The starting design was a 93-residue helical minibinder set against rice (Oryza sativa subsp. japonica) eukaryotic translation initiation factor isoform 4E-2.

Target sequence: MAEVEAAPIAAAETPEVAAAEGAAAAKAPHKLHRQWAFWYDIQSKPKPGAAWGTSLRKAYTFDTVEEFWGLYDQIFRPSKVTVNADFHLFKAGVEPKWEDPECANGGKWTVPCSRKTTLENMWLETLMALIGEQFDESEEICGVVASVRQRGDKLALWTRTASNEAVQVNIGKKWKEIVDYNDKMVYSFHDDAKREKPSRGGRYNV

Starting binder sequence: SEAELLRESQELRVAVFAVIVEGRREQRRRGMSQAEYVALAARRAAEAVGDEEAARKQLRKLLALLSGRLDRDGDGELSEEELDERVRRFERR

The two are predicted to dock like this:
Amino acid sequence: MAEVEAAPIAAAETPEVAAAEGAAAAKAPHKLHRQWAFWYDIQSKPKPGAAWGTSLRKAYTFDTVEEFWGLYDQIFRPSKVTVNADFHLFKAGVEPKWEDPECANGGKWTVPCSRKTTLENMWLETLMALIGEQFDESEEICGVVASVRQRGDKLALWTRTASNEAVQVNIGKKWKEIVDYNDKMVYSFHDDAKREKPSRGGRYNV
Amino acid sequence: SEAELLRESQELRVAVFAVIVEGRREQRRRGMSQAEYVALAARRAAEAVGDEEAARKQLRKLLALLSGRLDRDGDGELSEEELDERVRRFERR
């Protein structure tokens, strides 16, 4: 009768428990500093009056190094998407929309890119810098967006408090160095992009 | 096999990046300079992956990406020399 012998031996390790402990010791996942989420947005054509993000989907939330690499390698490589697609990596709890409270008063640094391999390199460098917490102003980071378009790709780093010029310039200088971008980078307010005549190219530059 | 080489590359990338993430956590807690952080991360990553050439190459790539710029002369070979030198200098800790 397995029940009689299981009771006193239950404090001792069973063969299945011993095997699991051995595997767990060799494979403990490495935690990130915070939880992040990947999103994607694939749309063939924007409709007049349509709210931004109507095709936006949250794909995965994660907080380990192992999860990050699996998601990046298998899904979130810009070189593998069709045109008119966006990939997002944002802090968990922050939606990649202007309407999100963490983004509503924010803005973005933008790097244009004419070659897809350059976009993928800058994307990966930025992802690693974000989840590796390489920005000192970490509370200001909202996320990053890779946009794949026929007429030219771009990468945008979203931050929370657009009006704080000193903080955004510090972030921009660091990010420019991280992605090794050598031309002028422009910071745009989300509020300026909402206006019917967005007459400004950007408020700051580095 | 090819599948085994790809899986080993993924495991190596995880190990090296995990060292970088944990080193940043320690840097913030202890207030280390950027140079101290890079040196610590390089040593721990080299210890985690041993002397295997592929491991050291991947470590160099990741450290260069995360530390900003290691190559001040615009040449990848100088980045290799800087990384190796920092690893060697950190050995006496």
């Amino acid at each position: 009768m397995a029940e009689v012998e299981a009771a006193p031996i239950a404090a001792a390790e069973t063969p299945e428990v011993a095997a699991a402990e051995g595997a767990a010791a060799a494979k403990a996942p490495h935690k990130l500093h915070r939880q992040w989420a990947f999103w994607y947005d694939i749309q063939s054509k924007p409709k007049p009056g349509a709210a931004w993000g109507t095709s936006l989907r949250k794909a995965y939330t994660f907080d380990t190094v192992e999860e990050f690499w699996g998601l990046y390698d298998q899904i979130f490589r810009p070189s593998k998407v069709t045109v008119n697609a966006d990939f997002h990596l944002f802090k968990a709890g922050v939606e990649p929309k202007w309407e999100d409270p963490e983004c509503a008063n924010g803005g973005k640094w933008t790097v244009p890119c004419s070659r897809k391999t350059t976009l993928e390199n800058m994307w990966l460098e930025t992802l690693m810098a974000l989840i590796g917490e390489q920005f000192d102003e970490s509370e200001e980071i909202c996320g990053v967006v890779a946009s794949v378009r026929q007429r030219g790709d771009k990468l945008a780093l979203w931050t929370r408090t657009a009006s704080n010029e000193a903080v955004q310039v510090n972030i921009g200088k660091k990010w420019k160095e991280i992605v090794d971008y050598n031309d002028k980078m422009v910071y745009s307010f989300h509020d300026d992009a909402k206006r019917e005549k967005p007459s400004r190219g950007g408020r700051y530059n580095v | 096999s090819e599948a085994e080489l790809l899986r080993e590359s993924q495991e190596l990338r995880v190990a090296v990046f995990a060292v970088i993430v944990e080193g940043r956590r320690e840097q913030r807690r202890r207030g280390m300079s950027q140079a101290e952080y890079v040196a610590l991360a390089a040593r721990r990553a080299a210890e985690a992956v041993g002397d295997e050439e592929a491991a050291r190459k991947q470590l160099r790539k990741l450290l260069a990406l995360l530390s900003g710029r290691l190559d001040r002369d615009g040449d990848g070979e100088l980045s290799e020399e800087e990384l190796d030198e920092r690893v060697r200098r950190f050995e006496r800790r």

Nothing here rests on binding measurements; every structure and outcome was computed.

Binder helix 1 supplied most of the interface. Its R13 lay against target W69 and formed a salt bridge with target D73, while V14 touched target V65, E66 and W69. Binder F17 rested on a hydrophobic patch of target V65, W69, M128 and I131. Farther along, binder R24, R25 and R28 hydrogen-bonded to the backbone of two target loops. From helix 2, Y37 reached target Q134, and from helix 3, L62, L65 and L66 gathered around target M128.

The first step combined two binder mutations: L to M at position 62, where leucine touched target M128, and L to A at position 70, a loop site without a lasting target contact. Predicted binding was much stronger, and this design became the current lead. The binder shifted, with M62 reaching target W69 as well as M128 and A70 still making no steady contact. Methionine's flexibility may have helped, but neither mutation could be credited alone.

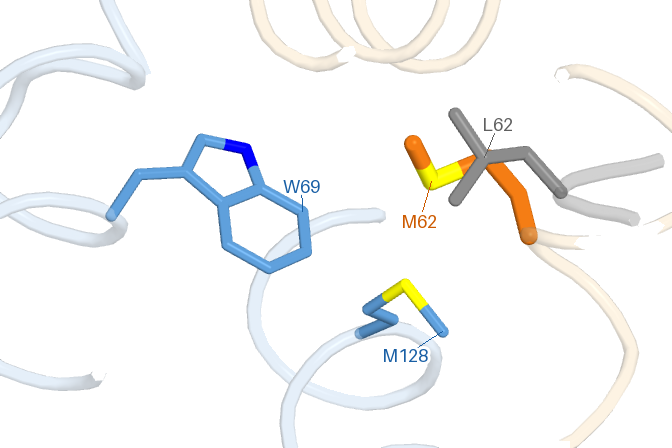
L to M at position 62, with the old side chain in gray, the new one in orange, and target W69 and M128 in blue. Here and below, any dashes link polar atoms that lie close in one sampled model; the text follows the consensus of the predictions, so the two can differ.

Next came Q to K at position 10 in helix 1, where glutamine hydrogen-bonded to target D73. Predicted binding was essentially unchanged, so the lead stayed. Lysine only grazed target D73 and Q74. As the binder moved, its E2 gained a salt bridge to target R77 but packing on target W69 was reduced, so gains and losses may have cancelled.

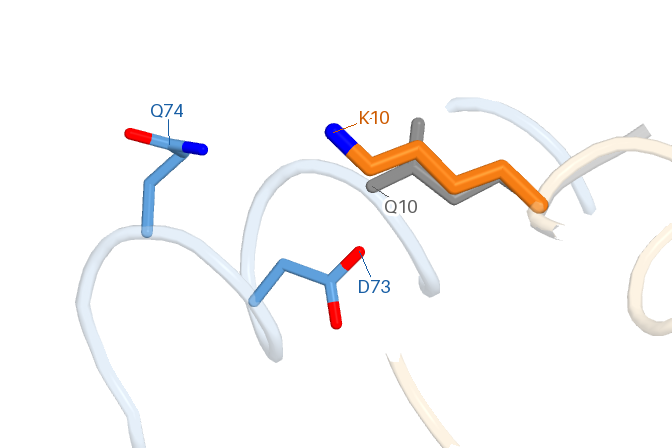
Q to K at position 10, beside target D73 and Q74.

In helix 4, F to V at position 90 replaced a ring with no consistent target partner. This made little difference to predicted binding and was not kept. Valine touched target M1, Q74 and I75 in a shifted pose, while binder V14 and F17 left target W69, apparently trading one set of contacts for another.

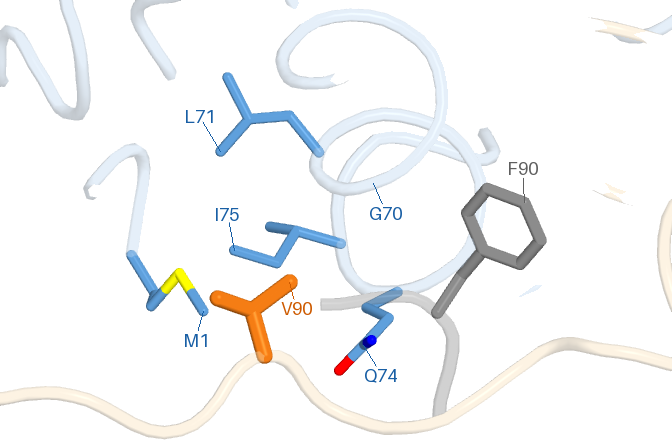
F to V at position 90, near target M1, Q74 and I75, with the old binder overlaid on the new pose.

R to I at position 92 altered another helix 4 residue that lacked a steady contact. Predicted binding held level, and the lead was retained. Isoleucine found no partner either, which probably explains why losing the charge mattered little.

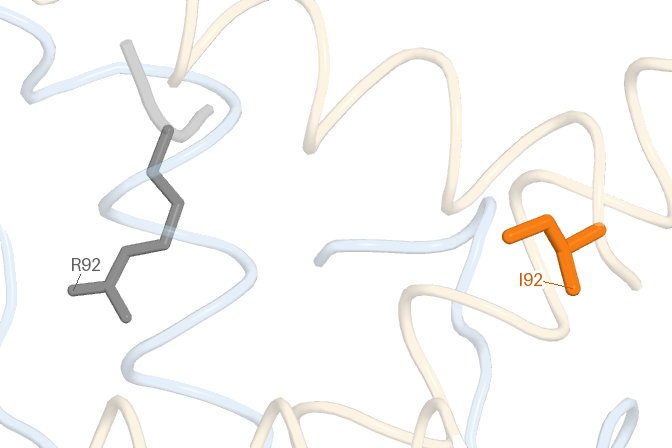
R to I at position 92, with the old binder overlaid on the new pose and no target residue near enough to draw.

The next step tried R to Y at position 25 in helix 1. Arginine had hydrogen-bonded to the backbone of target K31 and L32 and leaned on target H33. Predicted binding became much weaker, and the mutation was dropped. The binder could no longer be placed reliably, so any explanation was tentative, but a broad, rigid ring may have fitted poorly against this loop.

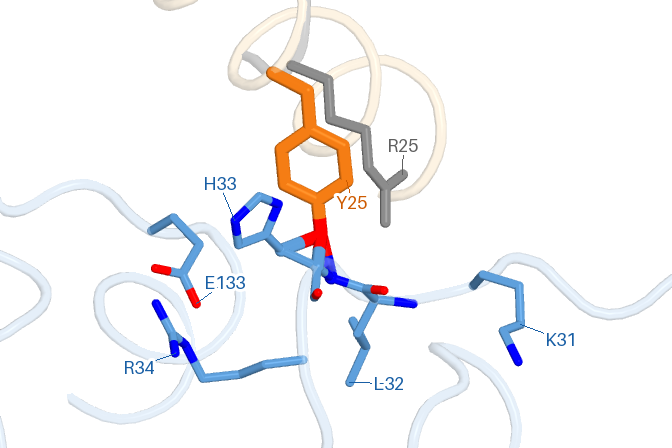
R to Y at position 25, near target K31, L32 and H33, with the old binder overlaid on the new pose.

F to L at position 17 changed the helix 1 residue lying on target V65, W69, M128, I131 and G132. The result was weaker predicted binding, so phenylalanine stayed. Leucine picked up target F68 but lost M128 and G132 as the pose shifted. Although hydrophobic, it probably could not span the patch as a flat aromatic ring did.

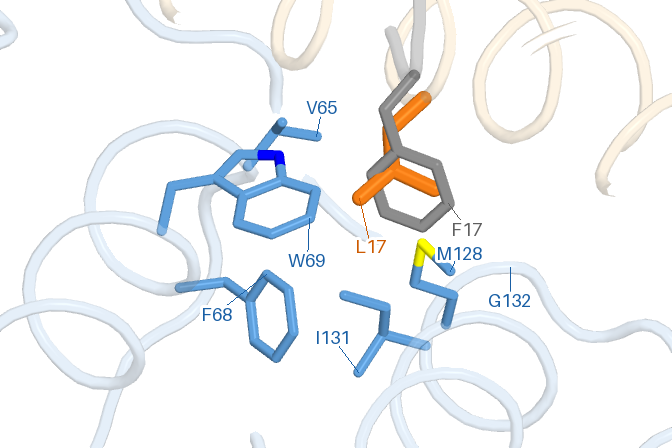
F to L at position 17, among target V65, F68, W69, M128, I131 and G132.

G to Y at position 76 added a side chain where a loop glycine had made no regular target contact. Predicted binding remained about the same, and the lead stood. Tyrosine touched and hydrogen-bonded to target N121, but the binder moved and its F17 lost target I131, possibly offsetting the gain.

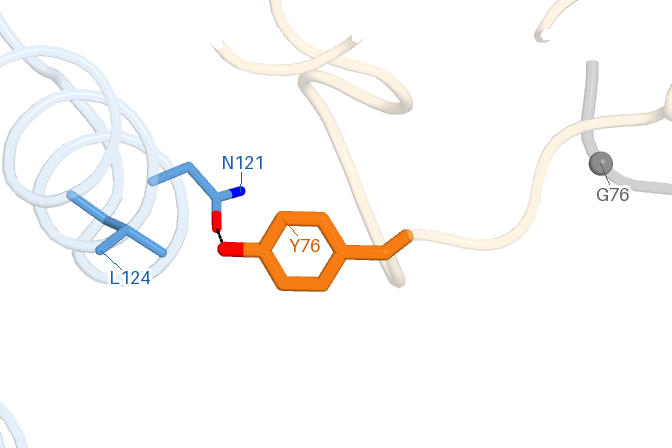
G to Y at position 76, near target N121 and L124, with the old binder overlaid on the new pose.

V to A at position 19 trimmed a helix 1 residue with no persistent target contact. Predicted binding was stronger, and the mutation joined M62 and A70 in the current lead. Alanine also stayed off the target, but the binder resettled, bringing L65 onto target E125 and L66 onto target M128 while giving up some packing on target W69. The effect was presumably indirect, since contacts at position 19 did not explain it.

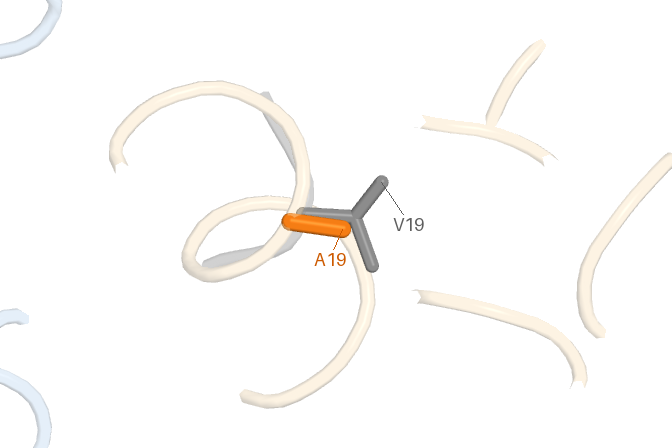
V to A at position 19, with no target residue near enough to draw.

On this lead, F to V at position 17 replaced the ring touching target V65, F68, W69, M128 and I131. Much weaker predicted binding ruled it out. Valine still reached all but target F68, yet the pose shifted and binder R24 lost its salt bridge to target D136. The short side chain probably filled the patch poorly and unsettled the helix.

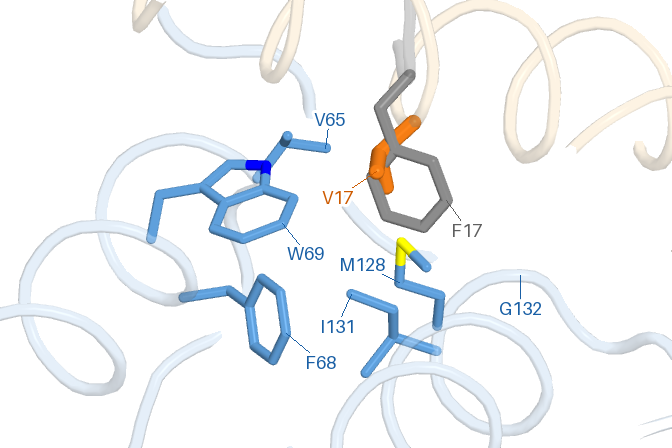
F to V at position 17, among target V65, F68, W69, M128 and I131.

R to N at position 25 shortened the residue that met target H33 and the backbone of target K31 and L32. Predicted binding scarcely moved, and the lead kept arginine. Asparagine merely brushed target H33, while binder R69 gained hydrogen bonds elsewhere. Arginine's bonds thus seemed dispensable, suggesting that tyrosine's difficulty had been its shape.

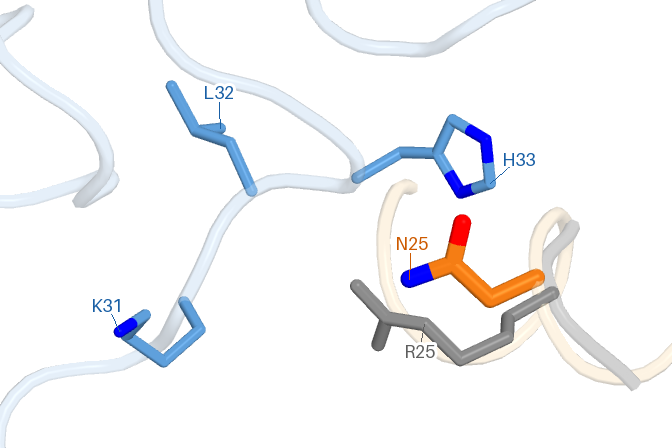
R to N at position 25, beside target K31, L32 and H33.

In helix 3, M to A at position 62 removed most of a side chain resting on target M128. The design was predicted to bind about equally well and was not adopted. Alanine hardly reached that residue, but binder L65 now touched it and may have compensated.

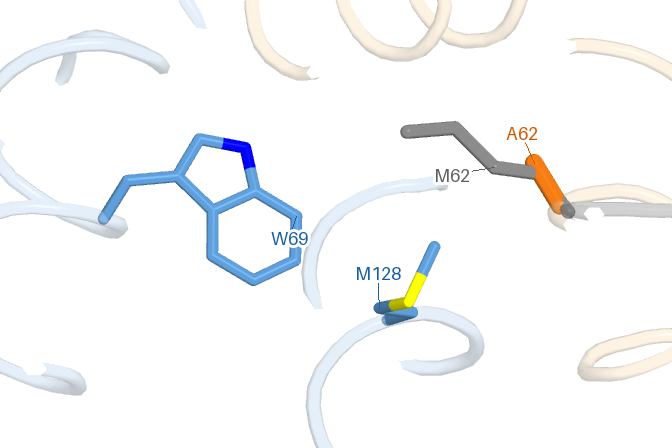
M to A at position 62, beside target W69 and M128.

Y to N at position 37 replaced the helix 2 tyrosine that hydrogen-bonded to target Q134. Predicted binding was far weaker, and tyrosine was retained. No dependable pose emerged, leaving the new contacts unknown. Asparagine can also hydrogen-bond, but it may have lacked the reach, or the ring may have supported the binder's own fold.

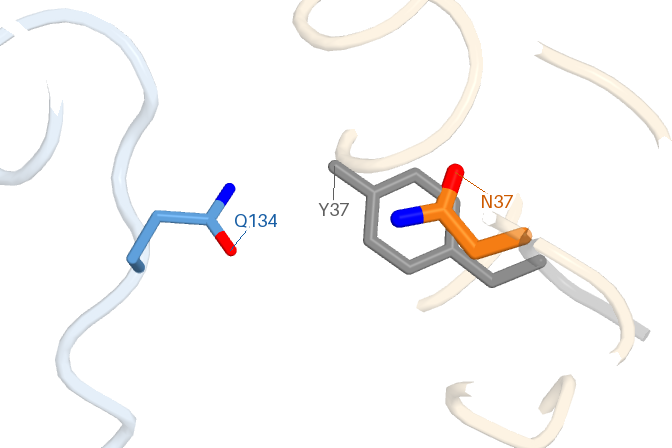
Y to N at position 37, with target Q134.

V to E at position 14 put a charge in helix 1 where valine touched target V65 and E66. Predicted binding came out weaker, and the lead did not change. Glutamate lay against target W69 but also close to target E66, making repulsion between the two negative charges a likely cause.

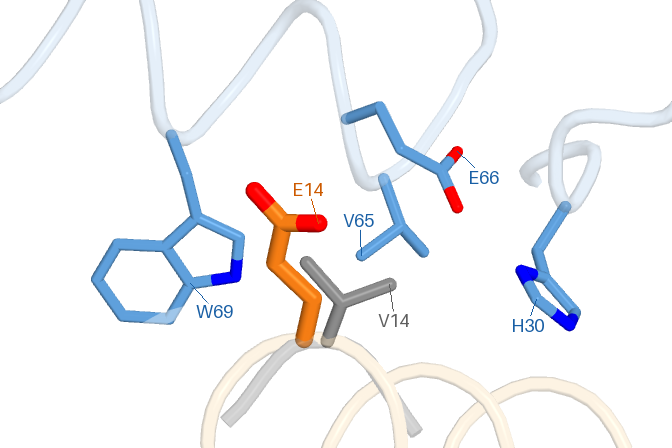
V to E at position 14, near target H30, V65, E66 and W69.

M to Q at position 62 exchanged the methionine on target M128 for a polar side chain of similar length. With slightly stronger predicted binding, this became the current lead. Glutamine kept the contact, binder V14 regained target W69, and binder A70 made a backbone hydrogen bond to target D180. These adjustments may account for the small gain, as position 62 itself seemed tolerant.

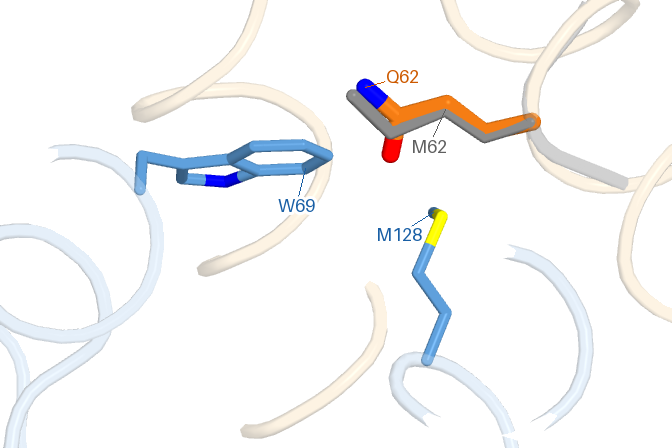
M to Q at position 62, beside target W69 and M128.

F to L at position 17 was then tried on this lead, where the ring covered target V65, W69, M128 and I131. Predicted binding was much weaker, and the mutation was discarded. Leucine touched all those residues and target F68, but binder V14, L65 and L66 lost packing. Together with the earlier substitutions, this suggested that the ring's size and shape helped seat the wider interface.

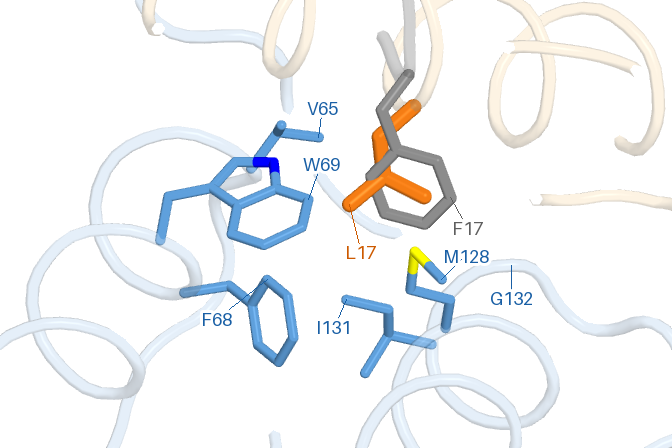
F to L at position 17, among target V65, F68, W69, M128 and I131.

R to A at position 13 removed the helix 1 side chain that lay on target W69 and paired with target D73. Far weaker predicted binding followed, so arginine stayed. The binder took a different pose, with alanine touching target I75. Arginine's combination of long chain and positive tip had probably helped fix the orientation.

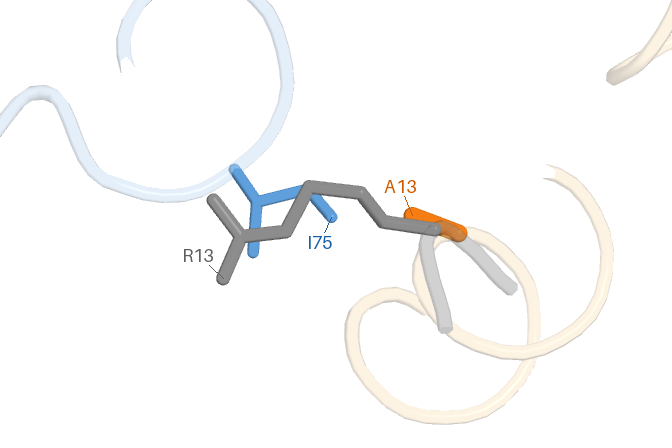
R to A at position 13, near target I75, with the old binder overlaid on the new pose.

The best design overall carried V to A at position 19, L to Q at position 62 and L to A at position 70. Its predicted binding was much stronger than the starting design's, and its interface was modelled with confidence.

Final binder sequence: SEAELLRESQELRVAVFAAIVEGRREQRRRGMSQAEYVALAARRAAEAVGDEEAARKQLRKQLALLSGRADRDGDGELSEEELDERVRRFERR

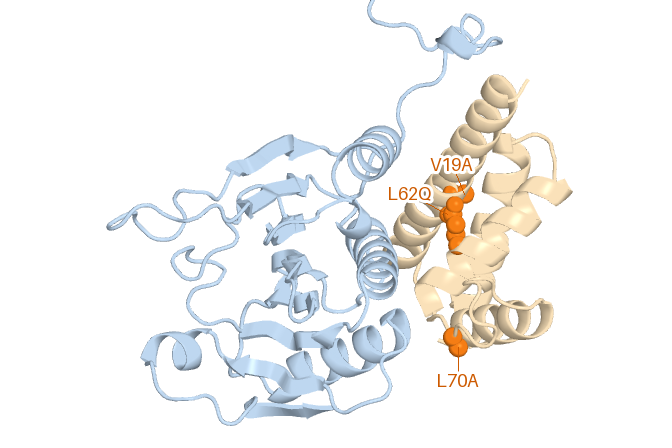
The final complex, with the target in pale blue, the binder in pale orange and the side chains that differ from the start as orange spheres.

For this target, the predictions favored a binder with an aromatic ring at position 17 on the patch of target V65, W69, M128 and I131, an arginine at 13 spanning target W69 and D73, and a tyrosine at 37 reaching target Q134. They preferred a small hydrophobic residue at 14 to an acid beside target E66. The best design also kept R24 and R28 against the target's acidic loop from E133 to D136, and L65 and L66 on target M128, though these were never varied. Binder position 62 accepted several side chains, with glutamine slightly ahead, and alanine was favored over valine at 19. Adding peripheral contacts at 76 or 90 brought no predicted gain. The changes to avoid were smaller side chains at 13, 17 or 37, a negative charge at 14, and a bulky ring at 25.